User: The target is a bacterial lysozyme inhibitor LprI N-terminal domain-containing protein.

Target sequence: MQQLESLYRQGYQSEVVDRTLEKMIALENAQTRRELEIIEADLQVYERQYQMTSRDFQERFHDGELGDGADYFEWSALCDMAQILRERLHALQSER

Starting nanobody, numbered sequentially: QVQLVESGGGSVQAGGSLRLSCAASGYLSSFNLVGWFRQAPGKEREGVAALFSRPIIAYYADSVKGRFTVSLDNAKNTVYLQMNSLKPEDTALYYCAAKNFLLGADDPDDREYYWGQGTQVTVSA

Computed backbone of the complex, before any changes:
């Protein structure tokens, strides 16, 4: 009779999947936090170097006020990368 | 500690395409940034397109979005720039570049780029 085996498999597979998913989410969260910390440290270096917040920089850069010099190109990319990671982190925390 | 050699530059009419290549002596995948910059006469060097590794994204200057594509072939240790719909304004010396971001380094100079010699791209009207 398949009914007992089916119920056992469904219950066991559901619990294993749930625990596995929880571990995967926790690992992704930890990795995302580490990556974000590295990027935010680099943003602070640019902020100190140019005496400007990254928010003010982004507004002026996208308005075309600053041009595309190598530092500003990288700084803008770091800002976008940080935003991607912050959104990912927020999504992972909402899953909890 | 890495040598970068660009190739694929040349002359082309507006609307044409070119593909630039940059071969490296060291593993490009080990860098936080690998990509392309350009400098026209009398202008400062500017960013064009780059691949970042953490997170993995491609980033483009607004002036080239939708026309240029950057890619990396790890097996060949080569980064490419596919340039489509070229304009006279794209005329410049194109440089391949690689850089590691500051990861707790004490010296801002540790953020310097490794540069190639450049390859000339000329787009005629």
């Amino acid at each position: 009779m398949q009914q007992l085996e089916s119920l056992y498999r469904q219950g066991y597979q559901s619990e294993v999947v749930d625990r596995t998913l929880e571990k995967m989410i926790a690992l992704e969260n930890a990795q995302t936090r580490r990556e974000l910390e590295i990027i935010e440290a680099d943003l602070q270096v640019y902020e100190r170097q140019y005496q400007m917040t990254s928010r003010d920089f982004q507004e002026r850069f996208h308005d075309g006020e600053l041009g595309d010099g190598a530092d500003y190109f990288e700084w803008s990319a770091l800002c976008d990368m940080a935003q991607i990671l912050r959104e990912r982190l927020h999504a992972l925390q909402s899953e909890r | 500690q890495v040598q970068l050699v660009e190739s694929g530059g040349g002359s082309v009419q507006a609307g044409g395409s070119l593909r630039l290549s940059c071969a490296a002596s060291g593993y490009l995948s080990s860098f936080n940034l690998v990509g392309w910059f350009r400098q026209a006469p009398g202008k400062e060097r500017e960013g064009v397109a780059a691949l970042f590794s953490r997170p993995i994204i491609a980033y483009y200057a607004d002036s080239v979005k939708g026309r240029f594509t950057v890619s990396l072939d790890n097996a060949k240790n080569t980064v490419y720039l596919q340039m489509n719909s070229l304009k006279p304004e794209d005329t410049a010396l194109y440089y391949c570049a690689a850089k590691n971001f500051l990861l707790g380094a004490d010296d801002p100079d540790d953020r310097e780029y490794y540069w190639g010699q450049g390859t000339q791209v000329t787009v005629s009207a």

Advisor: All structures and binding effects discussed here are inferred by computation, not observed in experiments.

User: What does P55G/L102Y do to the starting nanobody?

Advisor: It is predicted to diminish binding, so the starting design remains the reference. In CDR2, P55 rests against target M81 and L85, and glycine gives up that contact. In CDR3, Y102 keeps the backbone hydrogen bond to target D42 but loses leucine's contact with target V45. Either loss of nonpolar contact could be responsible.

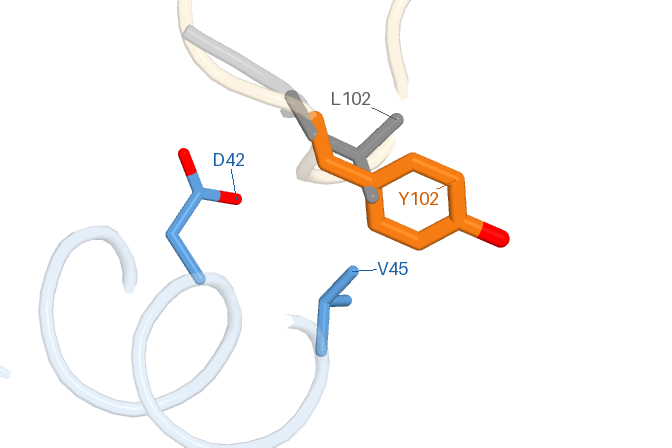
L102Y beside target D42 and V45, with the old side chain in gray, the new one in orange and target residues in blue. Only one of the repeated predictions is pictured each time, with dashes for its possible hydrogen bonds; the description keeps to bonds found in a majority of the models.

User: What about F101R in CDR3?

Advisor: Predicted affinity is essentially unchanged, and the reference stays. F101 lies against target D42, E74, L78 and M81. Arginine instead forms a salt bridge with target E35 and touches I38, while binder F52 picks up target L78. The new contacts may offset those lost with the ring.

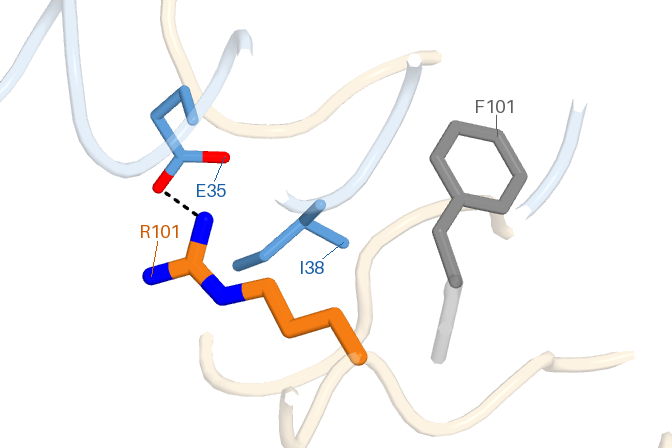
F101R with target E35 and I38, the old binder overlaid on the new pose.

User: And F101G/L103F?

Advisor: The pair is predicted to be tolerated, without displacing the reference. G101 makes no lasting contact, but position 103 moves from target I38 to E74 and L78, which F101 used to cover. One phenylalanine seems to stand in for the other.

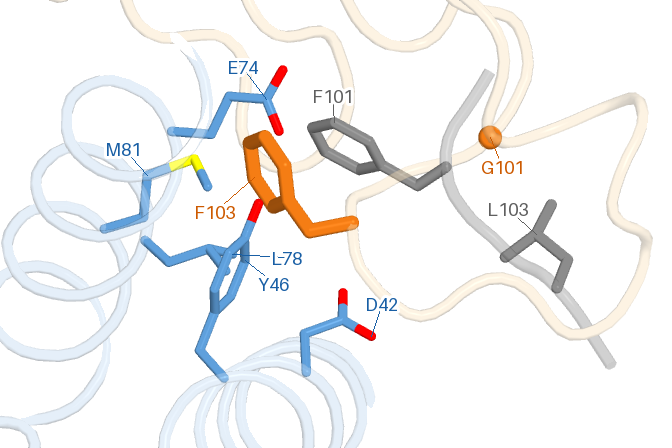
F101G/L103F with target D42, Y46, E74, L78 and M81, the old binder overlaid on the new pose.

User: How does F52V/F101N fare?

Advisor: It ranks far worse and is dropped. In the reference, CDR2's F52 covers target A77 and M81, with F101 alongside on L78 and M81. Removing both rings plausibly leaves this hydrophobic helical surface uncovered, but the variant cannot be placed reliably on the target, so its contacts are unknown.

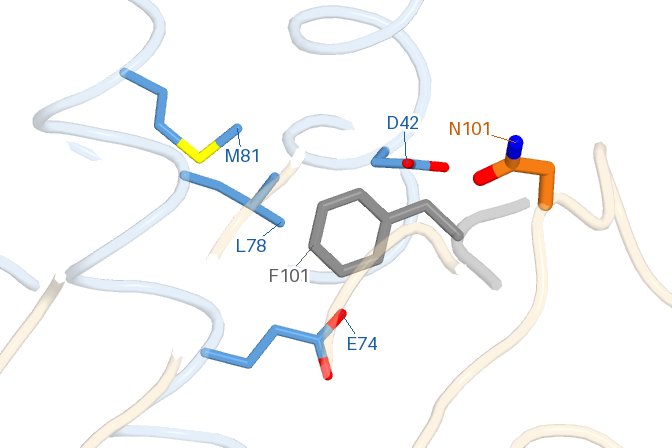
F101N with target D42, E74, L78 and M81, the variant overlaid on the earlier design's pose.

User: What happens with L102I/Y113K, both in CDR3?

Advisor: Predicted affinity increases, and this variant becomes the reference. Y113's hydrogen bond to target E74 gives way to a salt bridge from K113, while I102 loses leucine's contacts with target D42 and V45. Binder F52 also gains target L78, and binder Y59 trades target F73 and S76 for a hydrogen bond to the M81 backbone. Lysine suits this acidic site, though the two mutations cannot be credited separately.

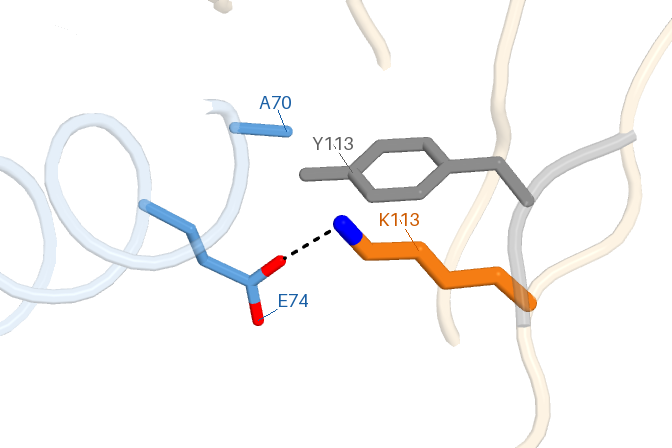
Y113K beside target A70 and E74.

User: What is the effect of P55L/L103R?

Advisor: The variant ranks level with the reference, which is kept. Position 55 swaps target M81 for L85, one hydrophobic partner for another. L103 touches target E37 and I38, whereas arginine finds no stable partner. That suggests the leucine's contacts matter little here.

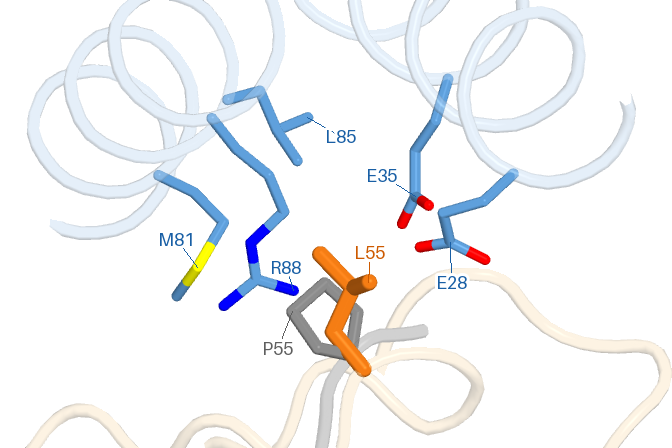
P55L among target E28, E35, M81, L85 and R88.

User: How about K99R in CDR3?

Advisor: It is predicted to be neutral, so K99 stays. Lysine already forms salt bridges with target D42 and E74. Arginine preserves them and adds a hydrogen bond to target Y46, while binder Y59 returns to target F73 and S76. The shared positive charge is probably what counts.

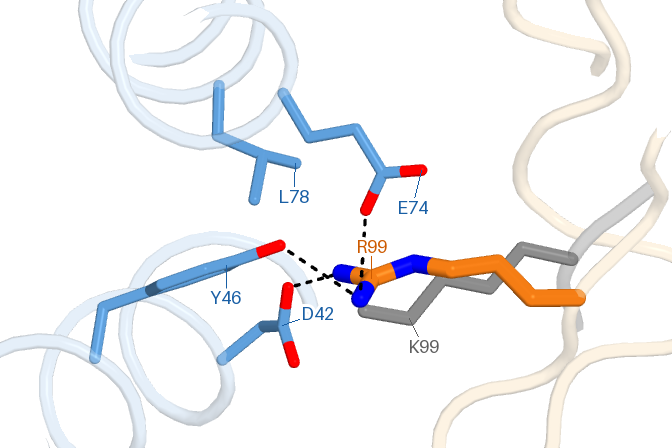
K99R with target D42, Y46, E74 and L78.

User: What comes of L33D/F52I?

Advisor: This pair is predicted to be severely damaging and is discarded. In the reference, CDR1's L33 touches target E74, and F52 spans target A77, L78 and M81. No dependable arrangement emerges for the variant. Aspartate could repel E74, and isoleucine could cover too little of the hydrophobic patch, but their effects cannot be separated.

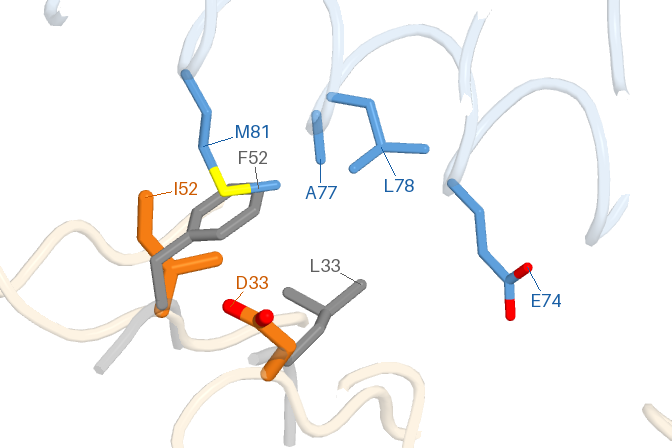
L33D/F52I with target E74, A77, L78 and M81.

User: And L103F/D110P in CDR3?

Advisor: Together they are predicted to boost binding, giving a new reference. F103 keeps leucine's contact with target I38 but not E37. D110 has no consistent partner, and proline only grazes I38. Binder F101 gains target I39, while binder L33 and I57 lose contacts. These changes do not clearly explain the gain. Proline may stiffen the loop, or removing a negative charge may help near an acidic surface.

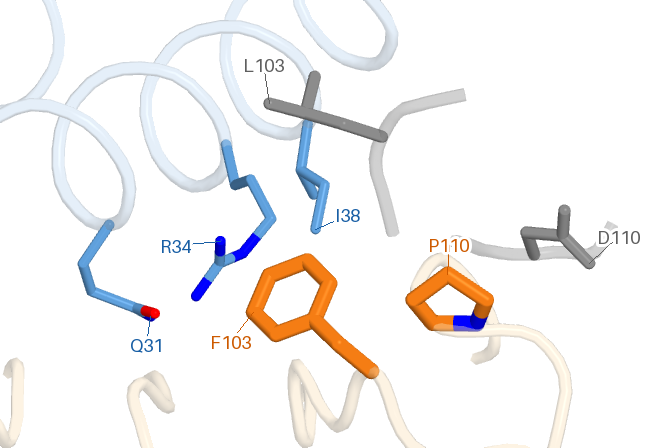
L103F/D110P with target Q31, R34 and I38, the old binder overlaid on the new pose.

User: What does F52L do by itself?

Advisor: Predicted affinity decreases, so F52 is retained. Of target A77, L78 and M81, leucine reaches only M81. Neighboring binder residues pick up contacts, but K99 loses its salt bridge to target D42. Hydrophobicity alone seems insufficient here without the breadth of the ring.

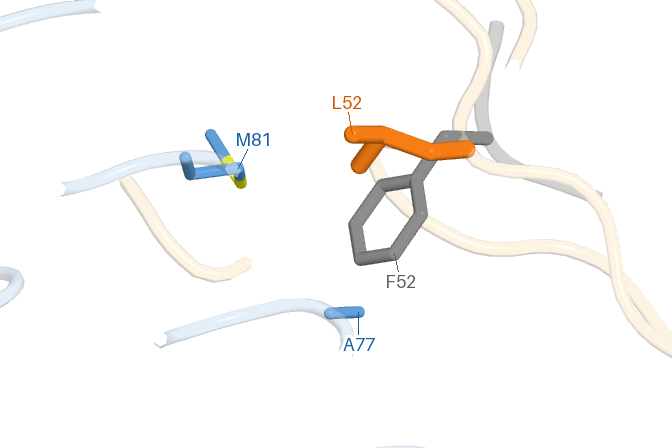
F52L beside target A77 and M81, the old binder overlaid on the new pose.

User: What about P55Q?

Advisor: It is predicted to be advantageous and is carried forward as the reference. Proline touches only target M81. Glutamine keeps that contact, extends to L85 and hydrogen-bonds to E35, while binder I57 regains target M81. The site borders hydrophobic and acidic surfaces, and a long side chain with a polar tip can apparently serve both.

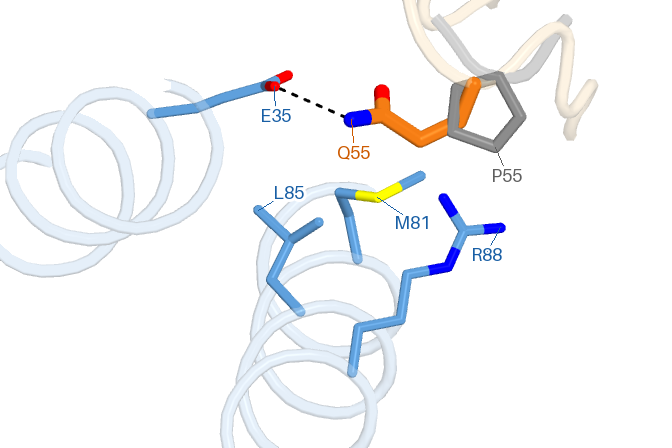
P55Q among target E35, M81, L85 and R88.

User: How does F103A compare?

Advisor: Predicted binding hardly moves, and the reference keeps F103. The ring now lies against target Q31 and R34, whereas alanine just brushes R34. Those contacts appear dispensable, which hints that D110P mattered more in the earlier pair, although it is never tested alone.

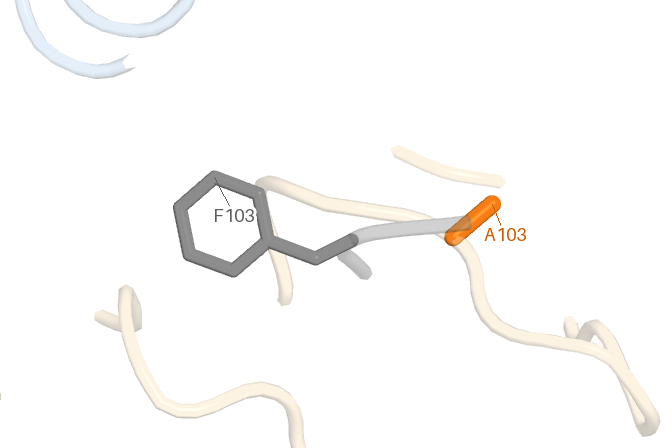
F103A, with the old binder overlaid on the new pose and no target residue near enough to draw.

User: What happens with F52I/F101P?

Advisor: The variant ranks worse and is set aside. I52 holds target M81 but loses A77 and L78, just as leucine does. F101, which now sits against target E35 and I38, becomes a proline that only skims I38. The change at 52 could account for the decline, but both mutations shed contact.

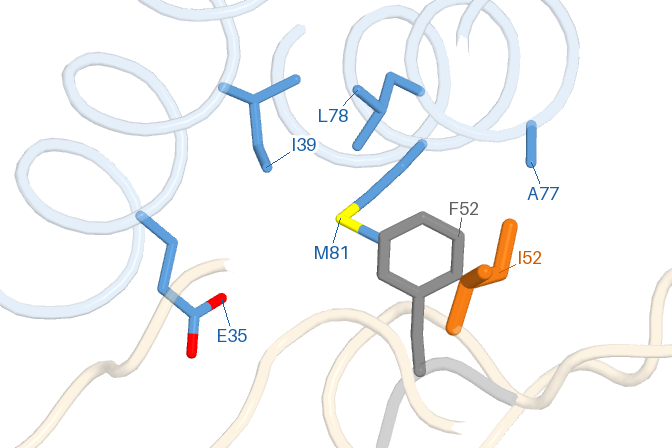
F52I with target E35, I39, A77, L78 and M81.

User: And Q55P/F101S?

Advisor: This combination is predicted to diminish binding, leaving the reference in place. Proline touches target M81 and R88 but gives up L85 and the hydrogen bond to E35. S101 also leaves target E35 and scarcely reaches I38, and binder R54 loses its salt bridge to target E28. The result fits the earlier preference for Q55, though serine may contribute.

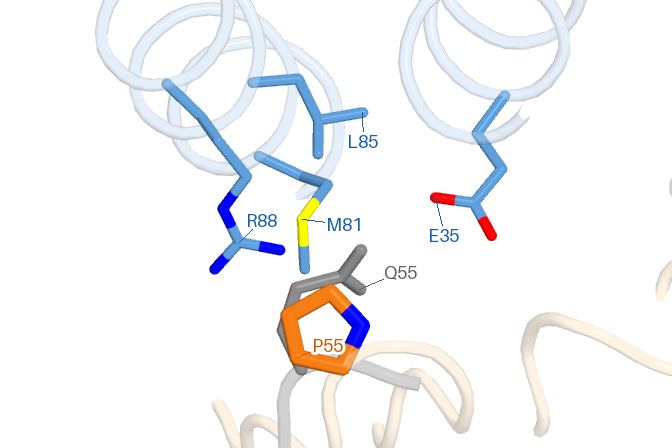
Q55P among target E35, M81, L85 and R88.

User: What is the outcome of R54H/Y59N in CDR2?

Advisor: Predicted affinity decreases sharply, so neither mutation is kept. R54 forms salt bridges with target E28 and E35 and touches Q31, whereas the shorter, mostly neutral histidine only grazes E35. Y59 lies against target A77 and D80, and asparagine keeps A77 and hydrogen-bonds to D80. The lost salt bridges are the likelier cause, although losing the tyrosine ring may matter too.

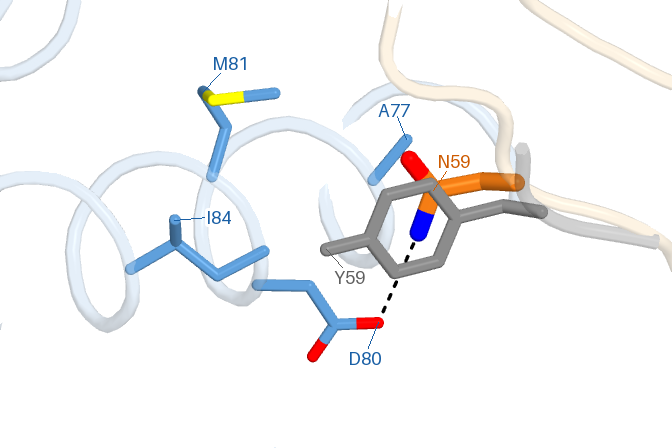
Y59N with target A77, D80, M81 and I84.

User: What does N32E do in CDR1?

Advisor: It is predicted to be damaging, and N32 stays. The neutral asparagine sits against target E35, while glutamate makes no sustained contact. Repulsion between the two carboxylates is a likely reason.

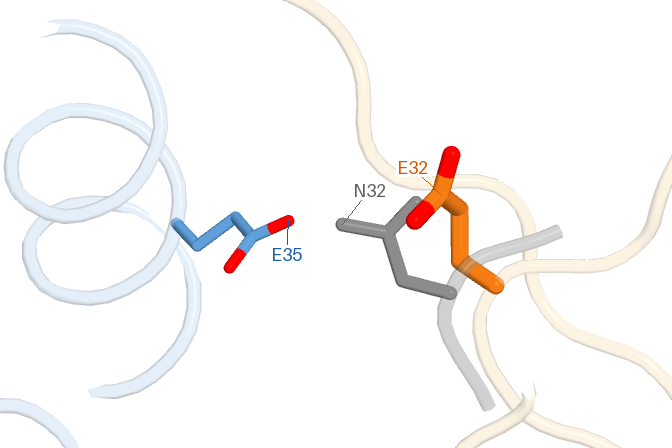
N32E beside target E35.

User: How does F52V fare alone?

Advisor: It ranks far worse, and the reference stands. Valine retains target M81 but loses A77 and L78, and binder Q55 no longer hydrogen-bonds to target E35. The predicted penalty exceeds leucine's, consistent with a still smaller side chain covering less of the patch. This mutation may also explain much of the F52V/F101N result.

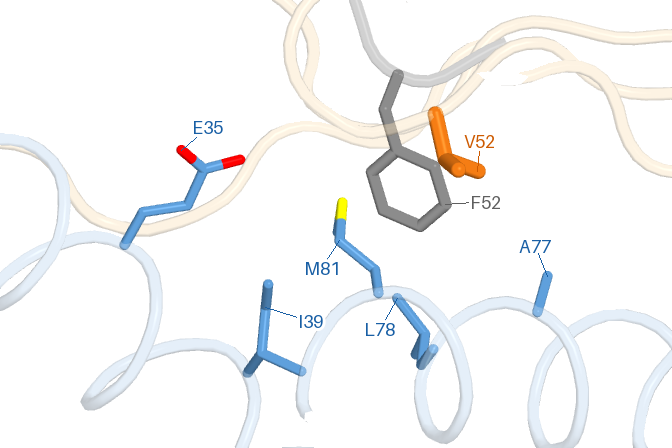
F52V with target E35, I39, A77, L78 and M81.

User: Which design is best overall, and what does this target want from a binder?

Advisor: The best carries P55Q/L102I/L103F/D110P/Y113K. It ranks far better than the start and has a confidently predicted interface.

Final sequence: QVQLVESGGGSVQAGGSLRLSCAASGYLSSFNLVGWFRQAPGKEREGVAALFSRQIIAYYADSVKGRFTVSLDNAKNTVYLQMNSLKPEDTALYYCAAKNFIFGADDPDPREKYWGQGTQVTVSA

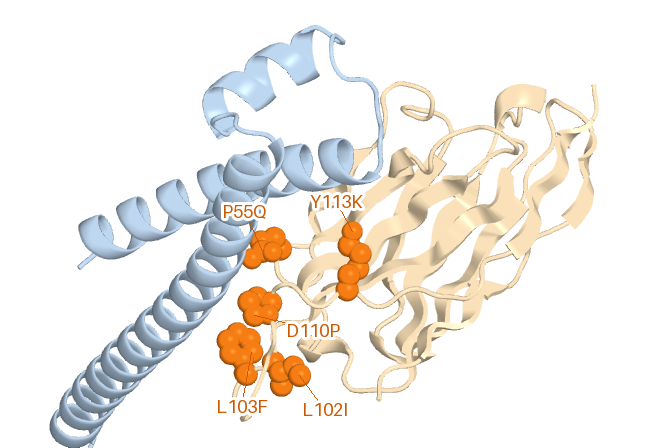
The final complex, with the target in pale blue, the binder in pale orange and side chains that differ from the start as orange spheres.

The predictions favor a broad aromatic side chain at binder position 52, covering target A77, L78 and M81, with glutamine at 55 linking that hydrophobic surface to target E35. Around this center, they favor positive charges facing the target's acidic residues: R54 toward E28 and E35, lysine or arginine at 99 toward D42 and E74, and K113 toward E74. The support for R54 and K113 comes from paired mutations, as does that for Y59 and P110.

Binder F37, R45, G47 and A50 also meet the target around D68, A70 and F73, but their importance is untested. Position 103 is permissive, and 101 accepts arginine in the starting design, though a small residue there is tolerated only alongside L103F. Above all, the predictions argue against smaller aliphatic side chains at 52 and against placing a negative charge beside the target's carboxylates, as at position 32.